User: The target is a DUF6429 domain-containing protein from Pseudomonadota.

Target sequence: MEYDDKLIENAVLALLATFSSDKGNAWKGFDFETMNRLHEHGFISNPVNKSKSIWLTTEGLERGKQIADQLFGVRTACNPDT

Starting antibody Fv, with heavy (HC) and light (LC) chains each numbered sequentially: VH: QVQLQESGPGLVKPSETLSLTCTVSGFSPTTHIVHWVRQAPGKGLEWLGVIYADRKAYYNTPFTSRLTISVDTSKNQFSLKLSSVTAADTAVYYCARPTEYALEHWGQGTLVTVSS VL: EIVLTQSPDFQSVTPKEKVTITCRASQSVLTFLHWYQQKPDQSPKLLIKHASTLESGIPSRFSGSGSGTDFTLTINSLEAEDAATYYCQQAYNSIETFGQGTKLEIK

Predicted starting complex, target first:
């Protein structure tokens, strides 16, 4: 099965934003090429460094939170009995 | 200062290959990418494709068999080749650099005419 | 392929009026929707990114709203210099698309 790489990038950005601290610091926990593409798009700092972490940019944090709300947000459910 | 400049042949014969370059300055093609967009005379914008630093390229569906996008980082150049051209490929061709997925910086564009 | 449909295709407007342009996506693009202005013989210019964020240097009379499939560009008090063609663009998936364009002319 083939997946859209940009949609994968969006999911990774959402997880980075969700688990970030200090207003945008997140650990490098994902596929390097995906992290590198997020950097190429301007959403995170350069993952090629000696640190265990990166910084989300202002836009990266905002976009990541919006995607996380879409994917993981608590929503008012319809009545499940109907 | 970010600058992009398209250049190409101006006139291409039908069935031949259209070749364009986008020369960039003010950013490195090793860390930033460009997209290619075209506009036929009197028509709207049409997204063509992009190449990433890992050399993976994405092409708009109608062009997957005819379009090749590449980069030469030593020359600060992105390139586009479109094979088997017809009059329908007559357009102004743009390269544009995205920031956070939005195309913030555009070249001036270069007109390519496909004519016998 | 995500198709973006703009409305209207063309509108003739009077200065100082409020202008609304819509863009409808064939499927959700979240807020990965951008607006561009293009004047004759010029390259497109980014106006609004991520549905509602005004690009630096763009007059505050421009605004954007929406998410998912329905988006709106608003020009709150039209100036003569706003006569141009306006395009929406989705950057949600790896194959990006533009709307067909909306041309604004001054009466």
């Amino acid at each position: 099965m083939e997946y859209d790489d940009k949609l994968i990038e969006n999911a990774v950005l959402a997880l980075l934003a969700t688990f970030s601290s200090d207003k945008g610091n997140a650990w490098k926990g994902f596929d390097f090429e995906t992290m590198n593409r997020l950097h190429e798009h301007g959403f995170i700092s350069n993952p090629v460094n000696k640190s265990k972490s990166i910084w989300l940019t202002t836009e990266g944090l905002e976009r990541g939170k919006q995607i996380a709300d879409q994917l993981f947000g608590v929503r008012t459910a319809c009545n499940p009995d109907t | 200062q970010v600058q992009l400049q398209e250049s190409g042949p101006g006139l291409v014969k039908p069935s031949e290959t259209l070749s364009l370059t986008c020369t960039v300055s003010g950013f490195s093609p090793t860390t930033h990418i460009v997209h290619w967009v075209r506009q036929a005379p009197g028509k709207g914008l049409e997204w063509l494709g992009v190449i990433y630093a890992d050399r993976k390229a994405y092409y708009n569906t109608p062009f997957t068999s005819r379009l090749t996008i590449s980069v030469d980082t030593s020359k600060n150049q992105f390139s586009l080749k479109l094979s088997s051209v017809t009059a329908a490929d007559t357009a102004v061709y743009y390269c544009a650099r995205p920031t956070e997925y939005a195309l913030e910086h555009w070249g001036q564009g270069t007109l390519v005419t496909v004519s016998s | 392929e995500i198709v973006l449909t703009q409305s209207p295709d063309f509108q003739s407007v009077t200065p100082k009026e409020k202008v609304t342009i819509t863009c409808r996506a064939s499927q959700s693009v979240l807020t990965f929707l951008h607006w561009y202005q293009q004047k004759p013989d010029q390259s497109p210019k980014l106006l609004i990114k991520h549905a509602s964020t005004l690009e630096s240097g763009i007059p505050s009379r421009f605004s954007g709203s929406g998410s998912g499939t329905d988006f709106t560009l608003t020009i709150n008090s039209l100036e003569a210099e706003d006569a141009a063609t306006y395009y929406c663009q989705q950057a949600y998936n790896s194959i990006e698309t533009f709307g067909q364009g909306t041309k604004l002319e001054i009466k």

All structures here are computed rather than measured, so every effect on binding is a prediction.

What does HC D54→N do in the first round?

Reply: It is predicted to be tolerated, with binding about the same. In CDR-H2, HC D54 sits near the like charge of target E33, and the neutral asparagine hydrogen bonds to that residue instead. Meanwhile HC Y58 loses its hydrogen bond to target R37, which may cancel the benefit. The starting sequence remains the working design.

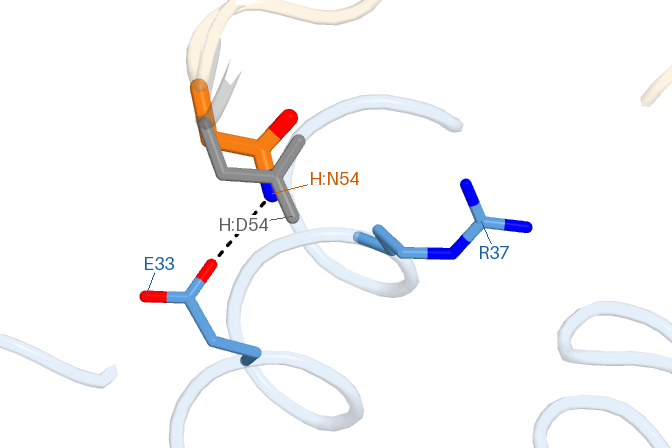
HC D54→N near target E33 and R37, with the old side chain gray, the new one orange and target residues blue. Each close-up shows one of several predicted models, with close polar atoms joined by dashes; only those that persist from model to model count as bonds in the text.

User: What about HC K56→W/Y58→F?

Reply: This pair is predicted to be severely damaging and is dropped. In the working design's CDR-H2, HC K56 forms a salt bridge with target D5, and HC Y58 hydrogen bonds to target D5 and R37. The variant cannot be placed reliably, so its contacts are unknown. Removing the charge and the hydroxyl plausibly undermines this polar patch, though the two effects cannot be separated.

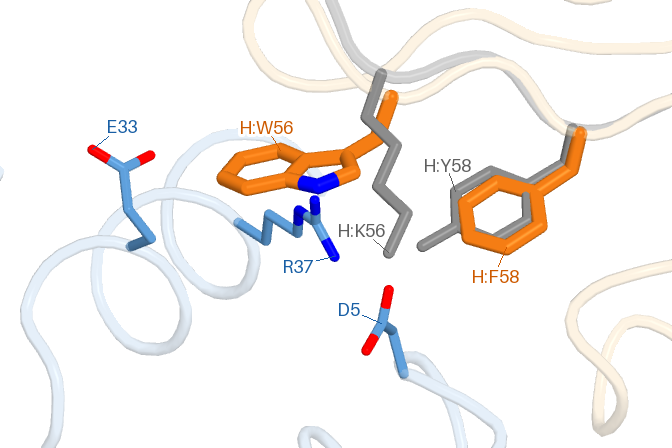
HC K56→W/Y58→F, laid onto the earlier design's pose, with target D5, E33 and R37.

User: How does HC I33→F fare?

Reply: Predicted binding is essentially unchanged, and the isoleucine stays. HC I33, in CDR-H1, only grazes target E40 and H41, whereas the larger phenylalanine rests against both. That added packing may be offset by the loss of hydrogen bonds from HC Y52 to target H41 and from HC Y58 to target R37.

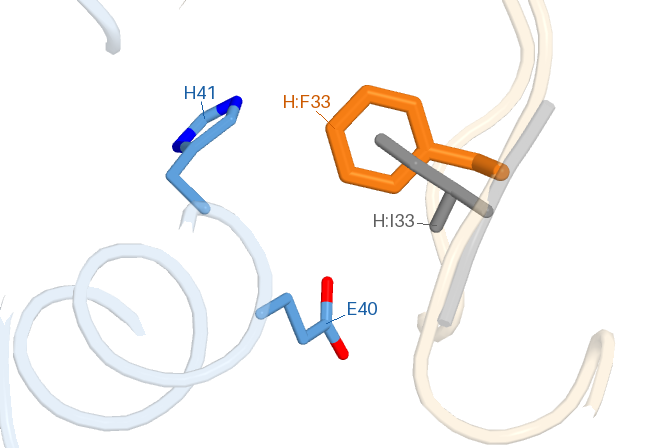
HC I33→F beside target E40 and H41.

User: And HC D54→R?

Reply: The charge reversal is predicted to be tolerated, without a gain. Arginine lies against target E33 and turns a like-charge pairing into a salt bridge. However, the hydrogen bonds from HC Y58 to target R37 and from HC Y101 to target N10 disappear. As with asparagine, satisfying target E33 seems to bring no net benefit, so HC D54 stays.

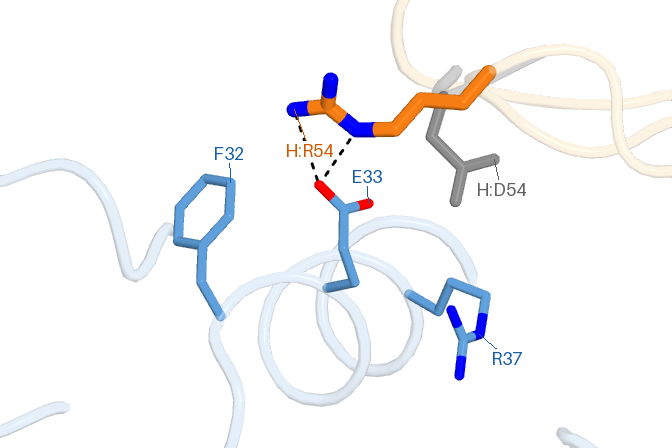
HC D54→R with target F32, E33 and R37.

User: What happens with HC Y101→W/LC S94→D?

Reply: The variant is predicted to bind about as well, and the working design stands. HC Y101, in CDR-H3, packs against target K6, H41 and F43 and hydrogen bonds to target E9 and N10. Tryptophan extends the packing to target N10 and L38 and bonds to target H41 instead. In CDR-L3, the aspartate keeps the serine's backbone-mediated bonds but brings negative charge close to target D4 and D5. Gains and costs may balance.

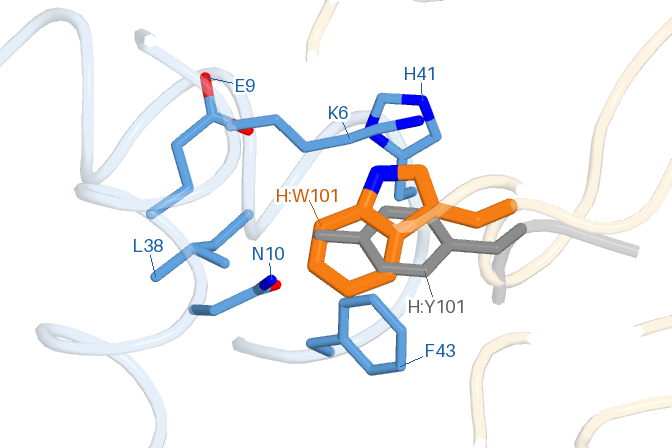
HC Y101→W among target K6, E9, N10, L38, H41 and F43.

User: How about HC Y101→F/LC Y92→F?

Reply: That combination is predicted to bind worse and is set aside. Each mutation removes a hydroxyl, which HC Y101 uses to bond with target E9 and N10, while LC Y92 in CDR-L3 simply leans on target L7. Losing those bonds is a possible cause, but the variant's modeled placement is too uncertain to show what changes.

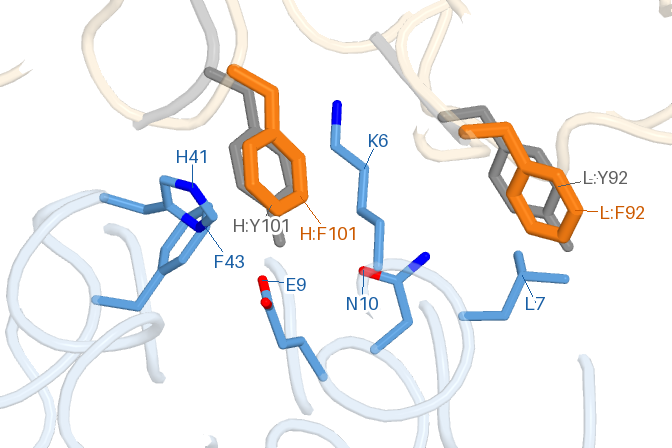
HC Y101→F/LC Y92→F with target K6, L7, E9, N10, H41 and F43.

User: What comes of HC T99→R/LC N93→T?

Reply: The pair is predicted to be advantageous, and both mutations enter the working design. HC position 99, in CDR-H3, only brushes target H41 before and after. LC position 93, in CDR-L3, likewise stays at the fringe of target D4, K6 and L7. These contacts do not explain the gain, and neither mutation can be credited alone.

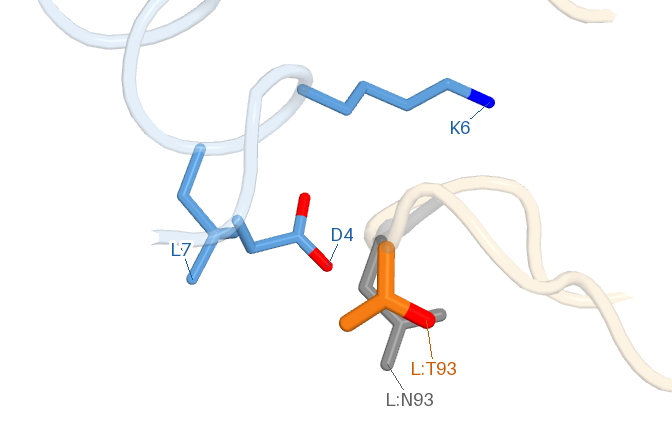
LC N93→T near target D4, K6 and L7.

User: What does the round with HC K56→E/LC F32→R show?

Reply: Binding is predicted to be far worse, so neither is kept. The glutamate gains a salt bridge with target R37, but faces target D5 with a like charge where lysine pairs with it. In CDR-L1, arginine trades the phenylalanine's packing against target N10 and I67 for a hydrogen bond to N10. Bonds from HC Y101 to target N10 and from LC T31 to target Q66 also go. Repulsion at target D5 may contribute, but either mutation could be responsible.

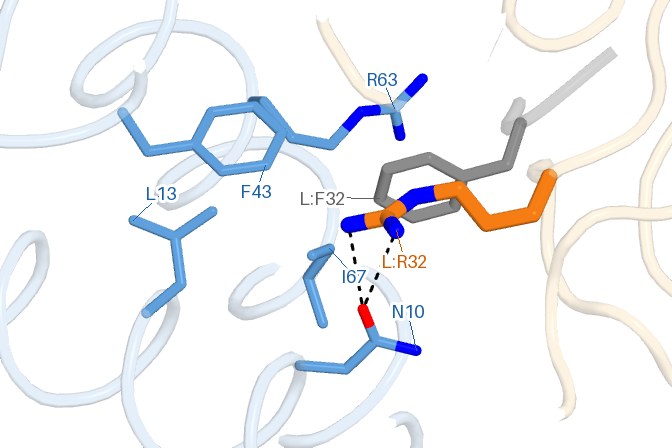
LC F32→R with target N10, L13, F43, R63 and I67.

User: And LC T53→I?

Reply: It is predicted to be neutral, and the threonine stays. Either side chain at this CDR-L2 position makes only glancing contact with target R63, so the extra hydrophobic surface probably has little to bury against. Elsewhere LC L30 loses its packing with target I67, at no evident cost.

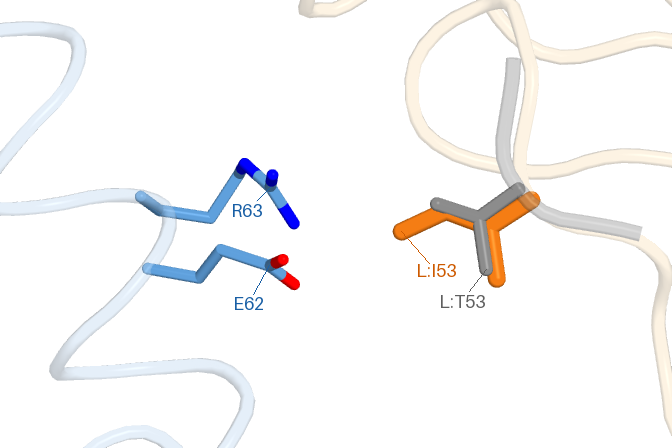
LC T53→I beside target E62 and R63.

User: What is the effect of HC Y101→F/LC Y92→W?

Reply: Together they are predicted to be damaging and are not carried forward. Phenylalanine retains the packing against target K6, H41 and F43 but cannot hydrogen bond to target E9 and N10. The tryptophan reaches beyond target L7 to N10 and I67, while LC F32 loses its packing against target N10. The broader aromatic contact apparently fails to make up for these losses, though neither mutation is isolated.

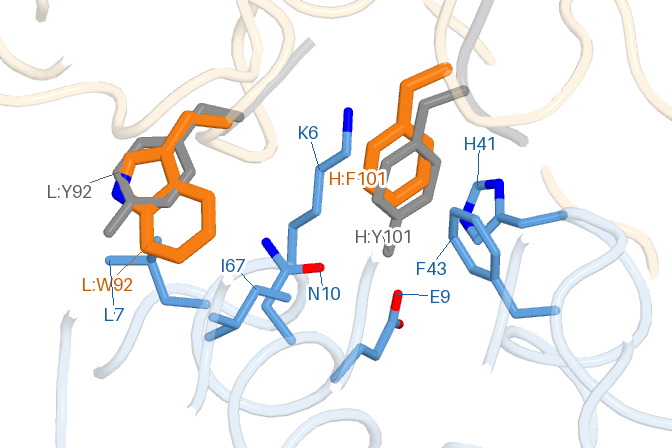
HC Y101→F/LC Y92→W among target K6, L7, E9, N10, H41, F43 and I67.

User: How does HC Y58→A/LC S94→K compare?

Reply: It is predicted to bind worse, leaving the working design as it is. Alanine is too short to replace the tyrosine's packing and hydrogen bonds with target D5 and R37. Lysine keeps the backbone bond to target D4 but loses the serine's side-chain bonds to target D4 and the backbone of target K6. A new bond from LC H50 to target R63 seems insufficient compensation.

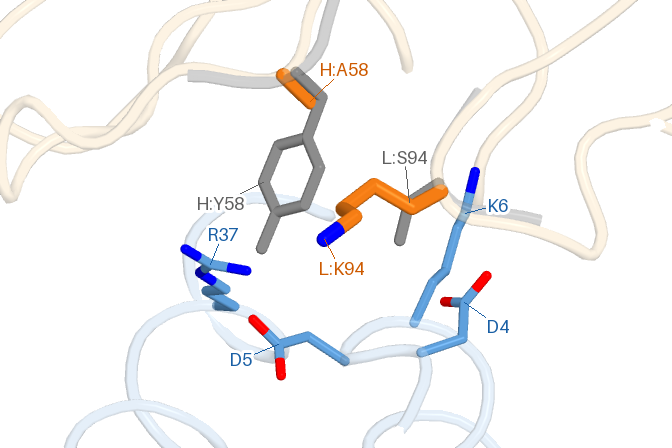
HC Y58→A/LC S94→K with target D4, D5, K6 and R37.

User: What about HC I33→G?

Reply: Glycine is predicted to be advantageous and joins the working design. The isoleucine's packing against target H41 gives way to a hydrogen bond from the glycine backbone to target E40, and HC Y52 now also rests against E40. Removing the side chain may let the loop fit more closely around that glutamate. The gain comes despite HC Y58 losing its packing with target R37 and HC Y101 its bond to target E9.

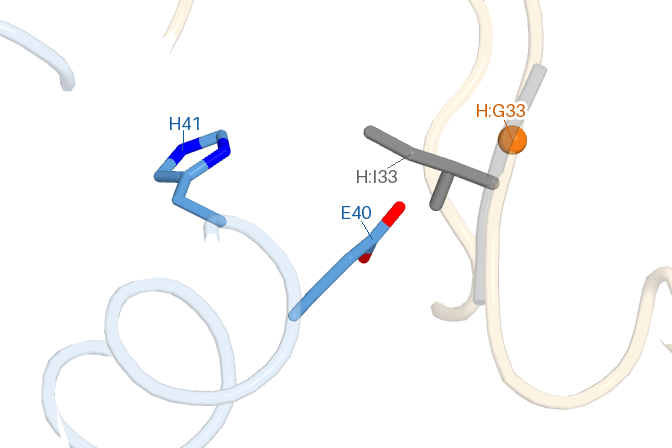
HC I33→G beside target E40 and H41.

User: What happens with LC T31→S/F32→I?

Reply: This variant is predicted to bind better and becomes the working design. Serine gives up the threonine's hydrogen bond to target Q66 but stays against it, and bonds to target Q70 through both backbone and side chain. Isoleucine only skims target N10 and I67, where phenylalanine packs. LC L30 shifts from target I67 to L71, LC T53 bonds to target R63, and HC Y101 regains its bond to target E9. The smaller pair may let CDR-L1 settle differently along the target helix, though their individual shares are unknown.

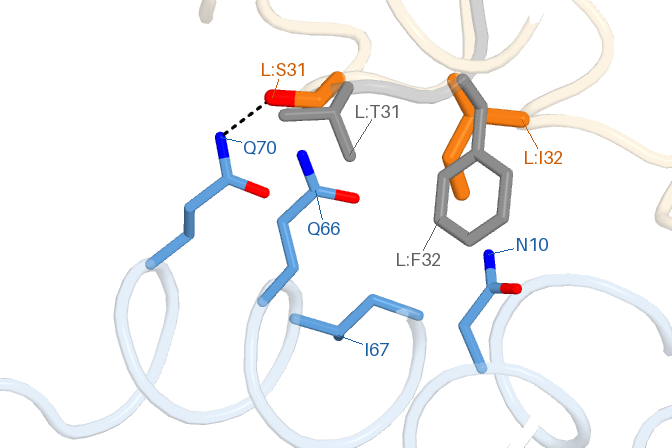
LC T31→S/F32→I with target N10, Q66, I67 and Q70.

User: And HC R55→G/Y101→R?

Reply: The pair is predicted to be tolerated, but brings no gain and is not kept. HC position 55, in CDR-H2, has no lasting target contact either way. Arginine at HC 101 preserves the packing against target K6, H41 and F43 and the bond to target N10. Its salt bridge with target E9 may be offset by the nearby positive charge of target K6.

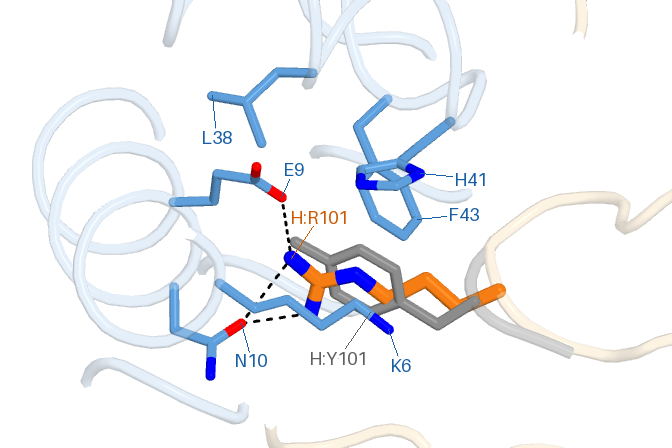
HC Y101→R among target K6, E9, N10, L38, H41 and F43.

User: How does the round with HC D54→N/Y58→P go?

Reply: These mutations are predicted to be damaging, and both are dropped. HC D54 now forms a salt bridge with target R37, which asparagine exchanges for a hydrogen bond to target E33. Proline loses the tyrosine's hold on target D5 and R37, and HC Y52 no longer packs against target E40. Proline is the likelier culprit, since asparagine alone is tolerated in the starting design, but that design has no such salt bridge to lose.

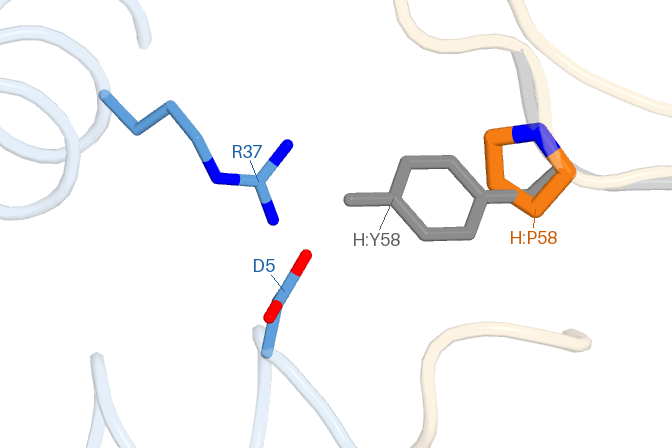
HC Y58→P near target D5 and R37.

User: What does HC G33→Q/D54→Y do?

Reply: Worse binding is predicted, so the working design holds. Glutamine bonds to target E40 and H41 through its side chain, replacing the glycine's backbone bond. Tyrosine lies against target N36 and gives up the salt bridge to target R37. HC Y52 loses its packing with target E40 and H41, and HC Y58 its bond to target R37. Added bulk at either site may disturb the neighboring fit.

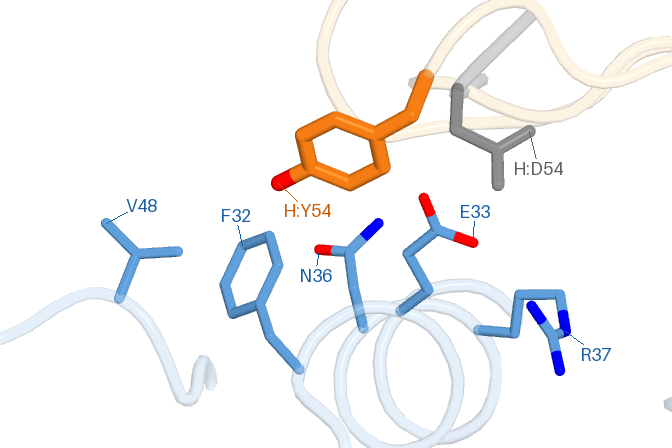
HC D54→Y with target F32, E33, N36, R37 and V48.

User: What about HC Y52→N/LC T93→V?

Reply: The combination is predicted to be damaging and is left out. HC Y52, in CDR-H2, spreads its ring across target R37, E40 and H41, whereas asparagine hardly reaches the first two. Valine adds packing against target L7, but hydrogen bonds to target R37, N10 and the K6 backbone are lost elsewhere. Loss of the ring is a plausible cause, though it is not isolated.

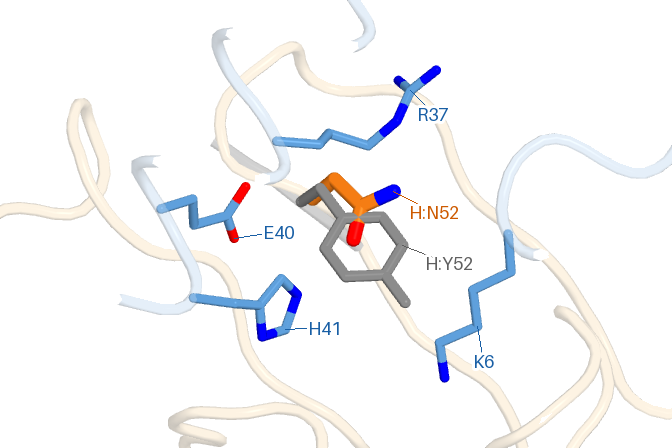
HC Y52→N beside target K6, R37, E40 and H41.

User: And HC Y101→W on its own?

Reply: It is predicted to be tolerated, with no net change, so tyrosine stays. Tryptophan loses the hydrogen bonds to target E9 and N10 but packs against both, adding target L13 and I67 while keeping K6, H41 and F43. The LC Y92 backbone also picks up a bond to target N10. Wider packing appears able to stand in for the tyrosine's polar contacts.

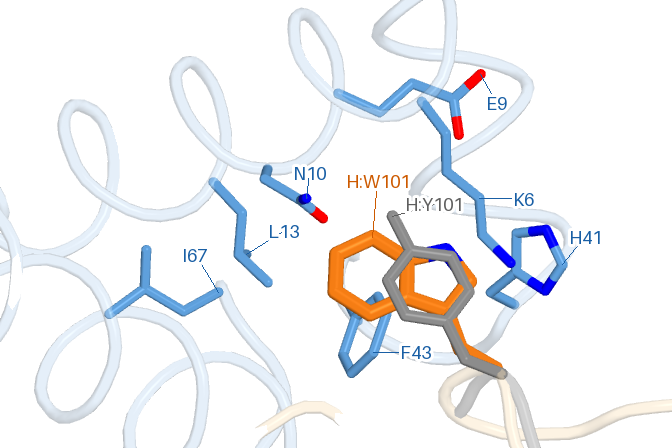
HC Y101→W among target K6, E9, N10, L13, H41, F43 and I67.

User: Which design is best overall?

Reply: The working design carrying HC I33→G/T99→R and LC T31→S/F32→I/N93→T. It is predicted to bind far better than the start, and its interface is modeled with confidence.

Final sequence: VH: QVQLQESGPGLVKPSETLSLTCTVSGFSPTTHGVHWVRQAPGKGLEWLGVIYADRKAYYNTPFTSRLTISVDTSKNQFSLKLSSVTAADTAVYYCARPREYALEHWGQGTLVTVSS VL: EIVLTQSPDFQSVTPKEKVTITCRASQSVLSILHWYQQKPDQSPKLLIKHASTLESGIPSRFSGSGSGTDFTLTINSLEAEDAATYYCQQAYTSIETFGQGTKLEIK

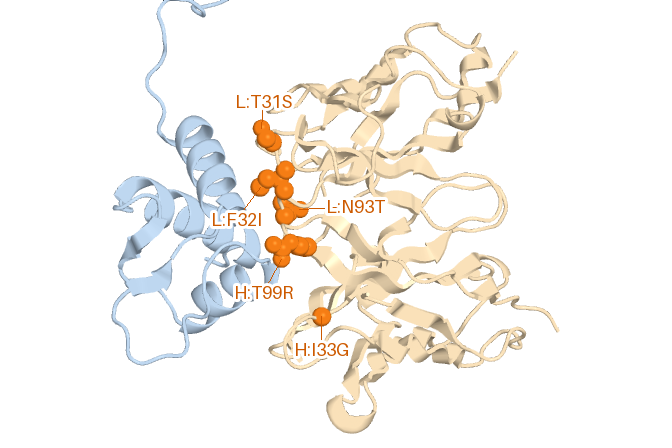
The whole final complex, with the target pale blue, the binder pale orange and side chains that differ from the start as orange spheres.

User: What does this target want from a binder?

Reply: The predictions favor a CDR-H2 that combines aromatic packing with matched charges: HC Y52 across target R37, E40 and H41, HC Y58 bonded to target D5 and R37, and a positive HC K56 at target D5. HC D54 pairs with target R37 in the final design, although that position is permissive in the starting one. At HC 33 they favor glycine, whose backbone bonds to target E40.

HC 101 appears to need a large side chain against target K6, H41 and F43 that also engages target N10, as tyrosine, tryptophan and arginine all do. On the light chain, the predictions favor the smaller LC S31/I32 pair, with serine bonding to target Q70, while LC S94 bonds to target D4 and LC E96 pairs with target K6. HC R99 and LC T93 are favored together, for unclear reasons.

The changes to avoid all come from paired mutations, so individual blame is uncertain: replacing HC Y52 or Y58, removing the positive charge at HC 56, enlarging HC 33 and 54 together, and combining phenylalanine at HC 101 with a change at LC Y92. An added contact often brings no predicted gain when neighboring hydrogen bonds are lost along with it.